# Mutations in a minibinder against a ferritin-like protein

The target was a ferritin-like domain-containing protein from Calditrichota.

Target sequence: MISRRDFLKNAAWAGVPIMAGLNACETVNSPEDNSNWRDDFNIMTEAARFEASTIVTYNTILTSGILNDAPEALQADLNALLFKNHHNEHLESFNEAFAEKNFDLVDTAGVSPDPRWGDVADWRDAIILALNMEFEAARFYFSRMTDQLTTTFVRKRFANVFPVEMSHAVAFKFMLGEQPAINAGLFENFSIASKL

Starting binder sequence: MSLAEEIEKLMIALANGKATQEEVEEALKDAADYDPAIADFLKAFLSLVSPLKESDDEDNDEIIPYLVKQWAKQLKPLMQFFDRRR

Predicted complex (target, then binder):
Amino acid sequence: MISRRDFLKNAAWAGVPIMAGLNACETVNSPEDNSNWRDDFNIMTEAARFEASTIVTYNTILTSGILNDAPEALQADLNALLFKNHHNEHLESFNEAFAEKNFDLVDTAGVSPDPRWGDVADWRDAIILALNMEFEAARFYFSRMTDQLTTTFVRKRFANVFPVEMSHAVAFKFMLGEQPAINAGLFENFSIASKL
Amino acid sequence: MSLAEEIEKLMIALANGKATQEEVEEALKDAADYDPAIADFLKAFLSLVSPLKESDDEDNDEIIPYLVKQWAKQLKPLMQFFDRRR
Repeated sequence: MISRRDFLKNAAWAGVPIMAGLNACETVNSPEDNSNWRDDFNIMTEAARFEASTIVTYNTILTSGILNDAPEALQADLNALLFKNHHNEHLESFNEAFAEKNFDLVDTAGVSPDPRWGDVADWRDAIILALNMEFEAARFYFSRMTDQLTTTFVRKRFANVFPVEMSHAVAFKFMLGEQPAINAGLFENFSIASKL
Repeated sequence: MSLAEEIEKLMIALANGKATQEEVEEALKDAADYDPAIADFLKAFLSLVSPLKESDDEDNDEIIPYLVKQWAKQLKPLMQFFDRRR
């Protein structure tokens, strides 16, 4: 019997054998682990594009003048912290993995800032946007690492970057002085984890 | 030893199956007393490690050490940043 999880992961990748509705094709769709590698690298492509969008969003925030009215201590913190550099490192790490396995590098040309940038009215909104992007990245890495990725090659890379995104989100929460309900799904997981 | 180092030792003990529930609960309280955001950082680690350890997937034995290493690497600079601002 084929795992439902393996089937769904393979079907999400564009190269999954799209057999024309035959029941025998469904039973054949678990022959090789090569589809698991393609599915995992498709997920890593999503990660690379998200990292690129985050970098562009940081650049947009930093060059817009929106932070000029922020508290001086917060401006100093943003200048001293290397969050954008960390996202550059993540993107480079993913591209190294693509090259190592002879996949094409991810095309990030023309990546736009997060569309929510258009709703940012002041410096506090900009920090909230960055927090939400960092937390959404952390949630993406968490869910894929636990549920969808099947190769240790990609799972280890996500394990290396997930804590960085969480540290960024935590730092922004601290800078804002508030604990907004921005990680309800992750807090549900925290409740489960507290059973340790 | 700093709170960051004590939390790191707990994370390593947890990954090796050697941490008690009481030790975890005490570390969460100590982290929250220091700052709720640091408790959130530790909770994220716990919420990820627990499902991985409960799985029968032997590949998780390779994944958990990478999580511990990187989590510990982020904790000290994060707490130093908090210390400067408290």

All structures and outcomes below were predicted by a model, not measured, and real binding may differ.

1. The first variant carried L78Q/F81V in binder helix 4, where L78 had rested against target S167, V170 and A171, and F81 against target D77, L81, A171, F174 and M175. Predicted binding was much weaker, and the starting design remained the running best. Q78 retained only target S167, and V81 only target L81. Lost hydrophobic packing was the likely cause, though the two effects could not be separated.

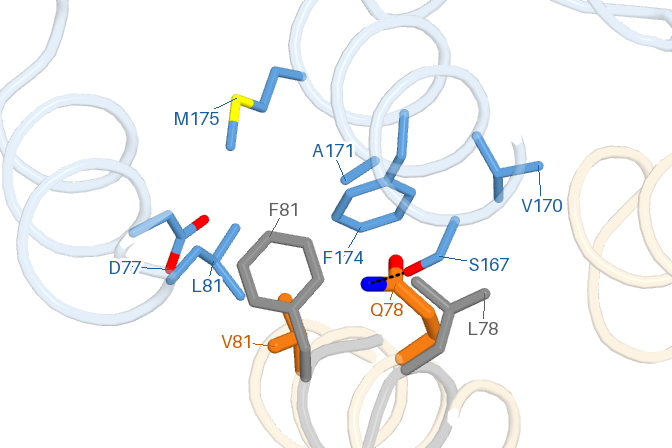
L78Q/F81V near target L81, S167, V170 and F174, with old side chains gray, new ones orange and target residues blue. Dashes in these pictures mark polar contacts in a single prediction; the description keeps to bonds found in a majority of the models.

2. L48V shortened a helix 3 side chain that contacted target F142, M145 and F162. The mutation was predicted to be beneficial and was carried forward. V48 kept both phenylalanines, while binder I63 picked up target M145, Q70 hydrogen-bonded to target N160, and R84 formed a salt bridge with target D77. A smaller residue may have let the helices settle more favorably.

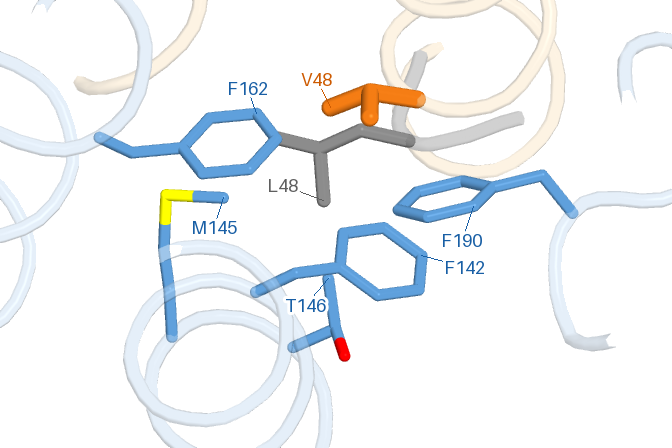
L48V beside target F142, M145 and F162.

3. In A37L/I63E, the helix 3 alanine had only grazed target V170, whereas the helix 4 isoleucine had lain against target M145, T152, R155 and K156. The pair was expected to hurt substantially and was dropped. The binder adopted a different pose, with L37 against target M166, V170 and K173, and E63 reaching only target K156, through a salt bridge. Either bulk at 37 or charge at 63 could have displaced it.

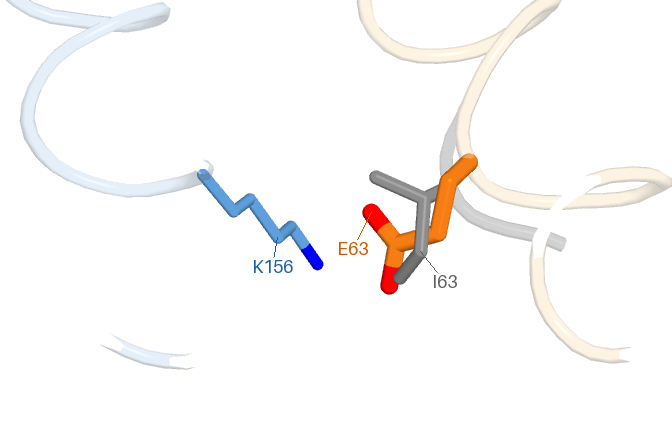
I63E and target K156, with the old binder laid onto the new pose.

4. A44D/E62L replaced a helix 3 alanine that skimmed target M166 and a helix 4 glutamate paired with target K156. Predicted binding was essentially unchanged, and neither mutation was kept. D44 leaned on target M166, while L62 lost the salt bridge and made little contact. That ion pair seemed dispensable, unless other changes offset its loss.

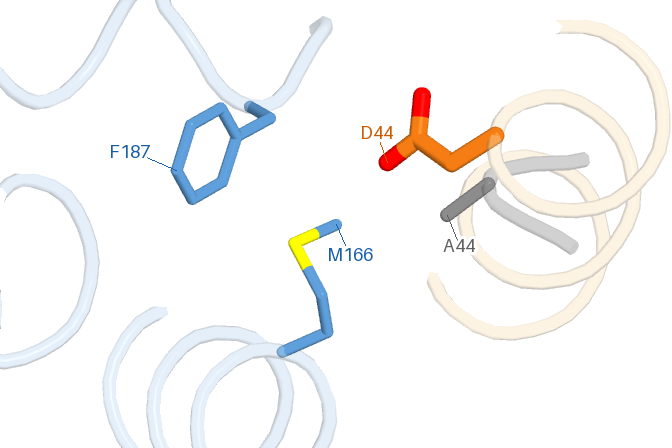
A44D near target M166 and F187.

5. K43R/L78A altered a helix 3 lysine with no stable target contact and the leucine covering target S167, V170 and A171. This variant was predicted to be strongly deleterious and was discarded. Neither new residue engaged the target consistently. Since R43 preserved the charge, removal of the leucine's nonpolar bulk was the likelier cause.

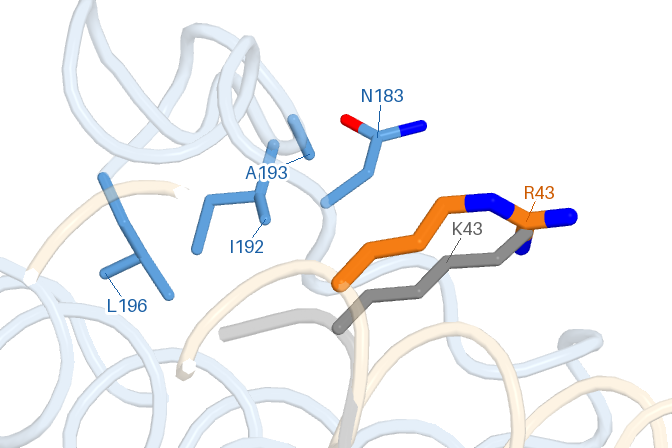
K43R with target N183, I192, A193 and L196.

6. L67I/R85Q changed two helix 4 residues: L67 had touched target M145, A159, F162 and P163, and R85 had met target F174 and formed a salt bridge with target D77. The predicted effect was neutral, so the running best stood. I67 kept target M145 and A159, and Q85 kept target F174 while hydrogen-bonding to D77. Each replacement apparently preserved enough of the original chemistry.

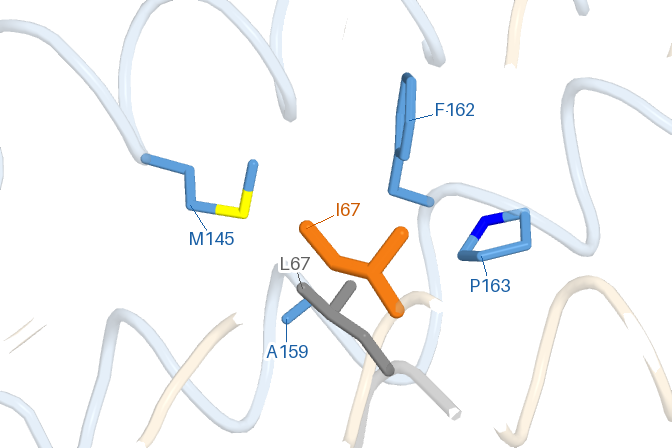
L67I among target M145, A159, F162 and P163.

7. L67F/W71R enlarged the same leucine and replaced a tryptophan, one turn along, that lay against target F162, P163 and M166. Predicted binding fell sharply, and the pair was rejected. The binder could not be placed reliably, leaving no contacts to interpret. Crowding at 67 and a charge facing nonpolar surface at 71 were both plausible causes.

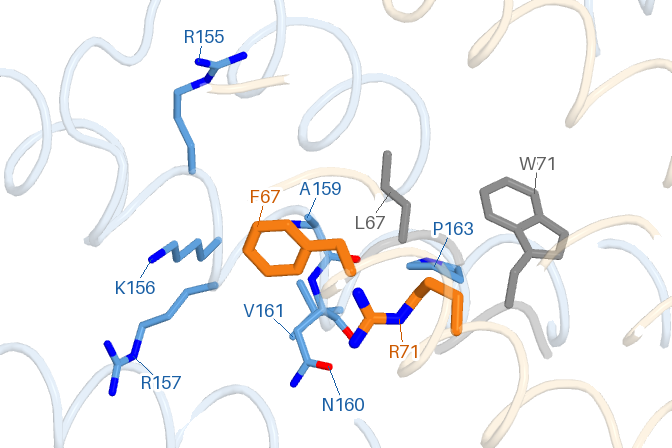
L67F/W71R laid onto the earlier design's pose, near target K156, A159, N160 and P163.

8. W71S/F81Y removed that tryptophan's ring from target F162, P163 and M166 and added a hydroxyl to the phenylalanine beside target D77, L81, A171, F174 and M175. The combination was expected to help and joined L48V in the running best. In a shifted pose, S71 touched only target P163, while Y81 kept most of the ring's contacts and hydrogen-bonded to target D77. Binder A44 gained target F162 and M166, and V48 gained target M145. The hydrogen bond, a closer fit of helix 3, or both may have contributed.

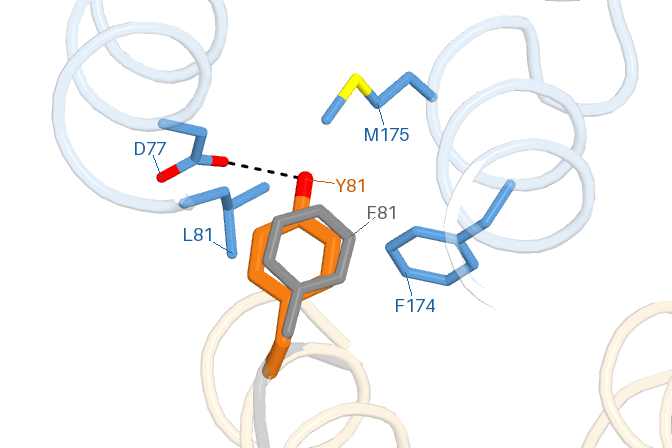
F81Y with target D77, L81, F174 and M175, the old binder laid onto the new pose.

9. L78K alone put a charge where leucine had met target S167, V170 and A171. Much weaker binding was predicted, and leucine stayed. K78 hydrogen-bonded to target S167 but lost the other two residues, and the pose shifted, with binder Y81 losing target L81 and M175. A polar bond apparently could not replace hydrophobic packing here.

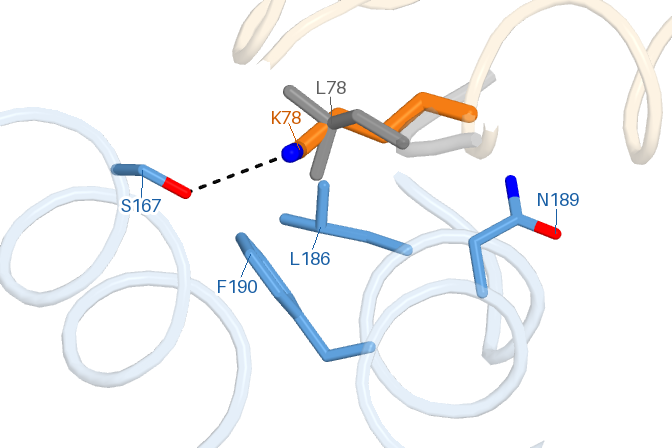
L78K with target S167, L186, N189 and F190, the old binder laid onto the new pose.

10. I12E/V48A changed a helix 1 residue lacking persistent target contact and the valine adjoining target F142, M145 and F162. It was predicted to be neutral and was not adopted. E12 stayed off the target, and A48 still reached both phenylalanines, which may have been sufficient.

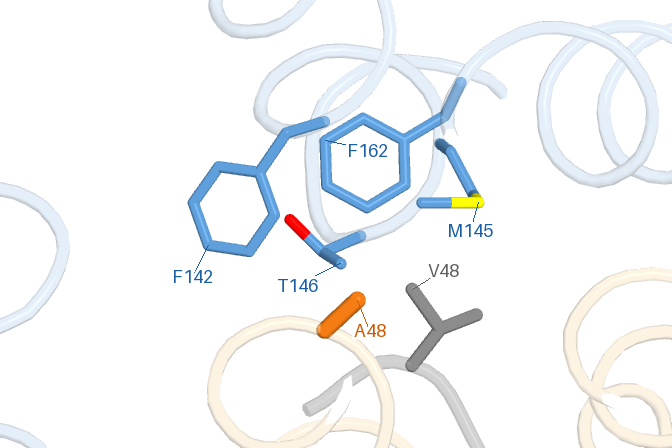
V48A beside target F142, M145, T146 and F162.

11. Y66E replaced a helix 4 tyrosine lying along target K156. Little change in binding was expected, and the tyrosine was retained. E66 instead contacted target A159 and hydrogen-bonded to target N160, suggesting a roughly even exchange of interactions.

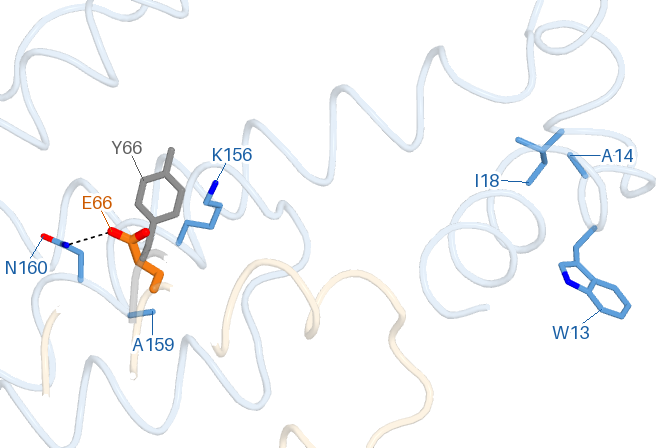
Y66E near target K156, A159 and N160.

12. V48A was next tested alone, trimming the contact with target F142, M145 and F162. Predicted binding held level, and valine remained. Both A48 and binder I63 lost target M145, but the alanine kept the two aromatic partners. A small nonpolar side chain thus appeared adequate.

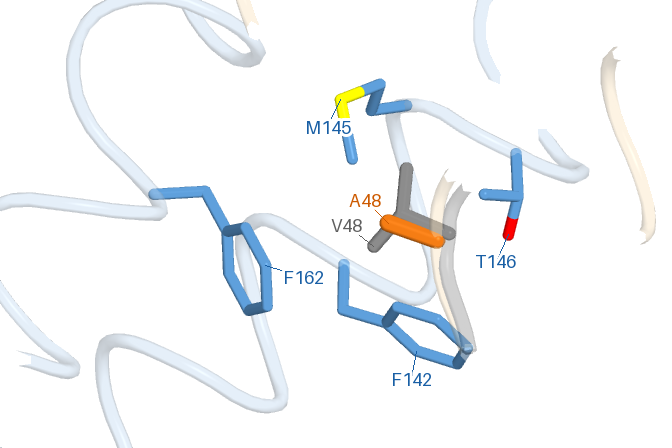
V48A facing target F142, M145, T146 and F162.

13. L67I by itself reshaped the leucine that now touched target M145, A159 and P163. The mutation was expected neither to help nor to hurt and was set aside. I67 lost target P163 but held the other two, probably because it matched leucine in size and hydrophobicity.

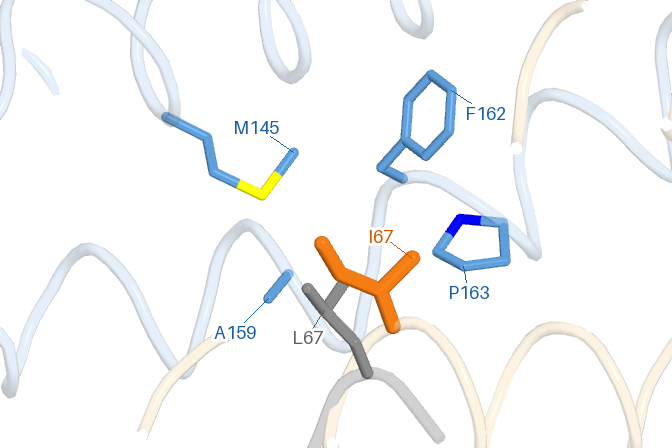
L67I next to target M145, A159, F162 and P163.

14. D35E/V48A lengthened a loop aspartate touching target F174 and again shortened the valine at target F142, M145 and F162. The prediction was neutral, leaving the running best in place. E35 maintained the contact with target F174, and A48 kept its two phenylalanines, consistent with both changes being conservative.

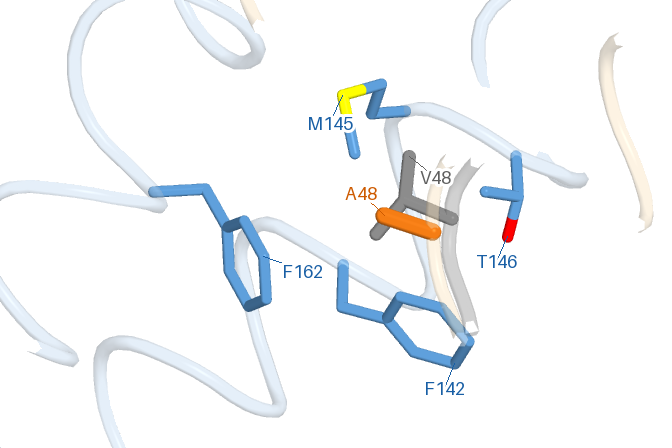
V48A with target F142, M145, T146 and F162.

15. E62R/L67Y reversed the charge paired with target K156 and placed a ring where leucine had contacted target M145, A159 and P163. Predicted binding was weaker, and the variant was dropped. R62 lost the salt bridge and only brushed target T152. Y67 gained target F162, but it and binder I63 both lost target M145. Charge repulsion or a poorly fitting ring could have been responsible.

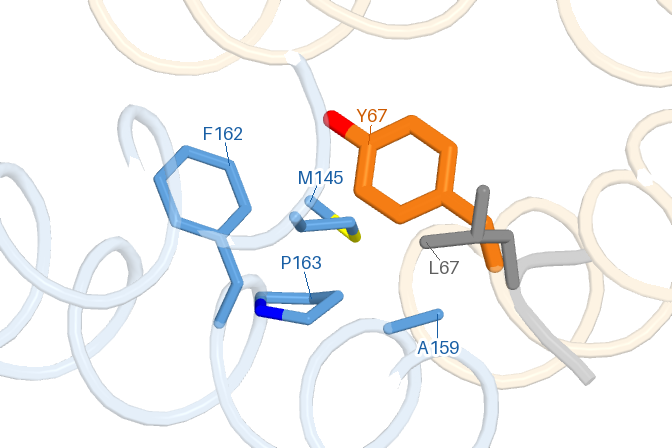
L67Y among target M145, A159, F162 and P163.

16. L67Y/L78N replaced two leucines, the first at target M145, A159 and P163 and the second at target S167, V170 and A171. The pair was predicted to be highly deleterious and was not kept. No dependable binding arrangement emerged, so contacts could not explain the result. It did fit the earlier losses whenever binder L78 was replaced, although Y67 may have added to the damage.

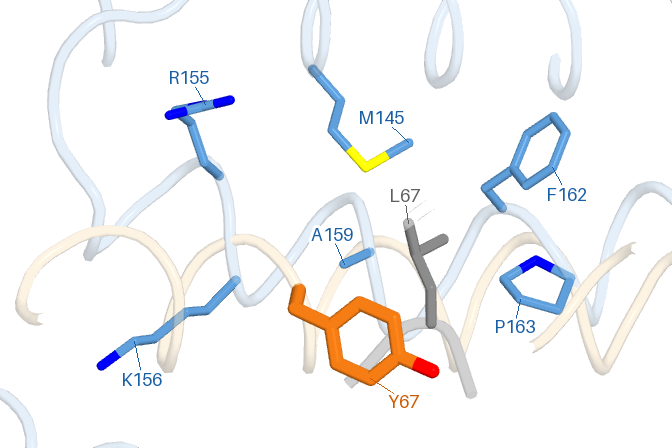
L67Y laid onto the earlier design's pose, near target M145, A159, F162 and P163.

17. In Y81M/R85Y, the original tyrosine had hydrogen-bonded to target D77 and touched target L81, F174 and M175, while the arginine had paired with target D77 and touched target A73 and F174. Predicted binding was about the same, and the running best was retained. M81 preserved much of the nonpolar packing, and Y85 hydrogen-bonded to target D77 and the A73 backbone while contacting target L74, F174 and M175. The new ring at 85 may have compensated for the one removed at 81.

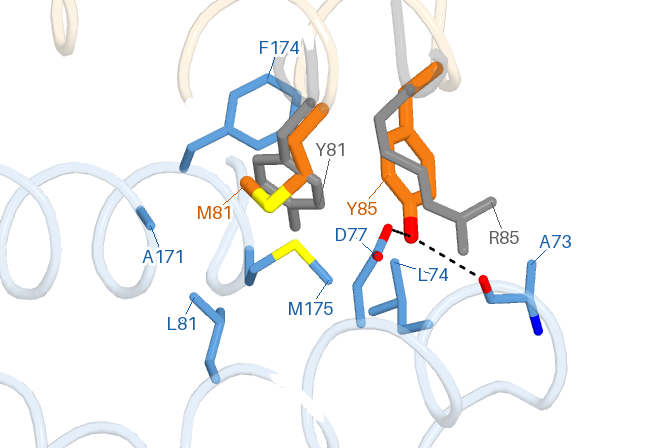
Y81M/R85Y near target A73, L74, D77, L81, F174 and M175.

The best design overall carried L48V/W71S/F81Y. Its interface was modelled with confidence, and its predicted binding was much stronger than that of the starting design.

Final binder sequence: MSLAEEIEKLMIALANGKATQEEVEEALKDAADYDPAIADFLKAFLSVVSPLKESDDEDNDEIIPYLVKQSAKQLKPLMQYFDRRR

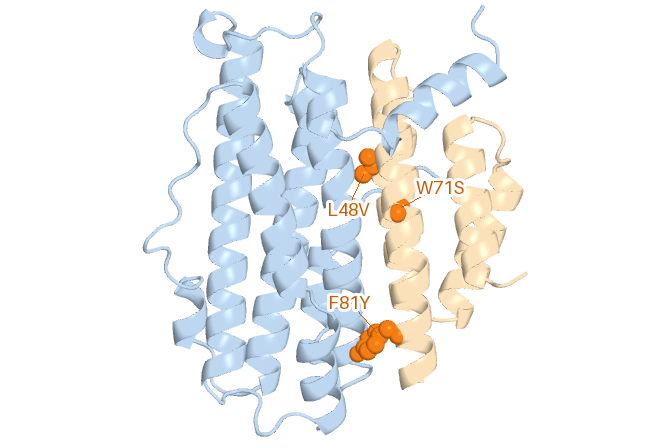
The final complex, with the target pale blue, the binder pale orange and the side chains of L48V/W71S/F81Y as orange spheres.

The predictions favored a binder whose helices 3 and 4 covered the target's nonpolar surface from F142 and M145 across to F174 and M175. The clearest preference was leucine at binder position 78, against target V170 and A171: lysine alone, and glutamine, alanine or asparagine in pairs, all gave far weaker predicted binding. Position 48 suited valine or alanine, and 67 suited leucine or isoleucine. Serine at 71 was favored together with tyrosine at 81, and methionine at 81 was tolerated alongside tyrosine at 85. Binder F41 and F82 also covered this surface but were never varied.

Binder positions 35, 44, 62, 66 and 85 accepted some substitution, mostly tested in pairs. Beyond replacing L78, the predictions argued against the combinations containing an aromatic residue at 67, a charge at 63 or 71, leucine at 37, arginine at 62 or valine at 81, although none of these changes was tested alone.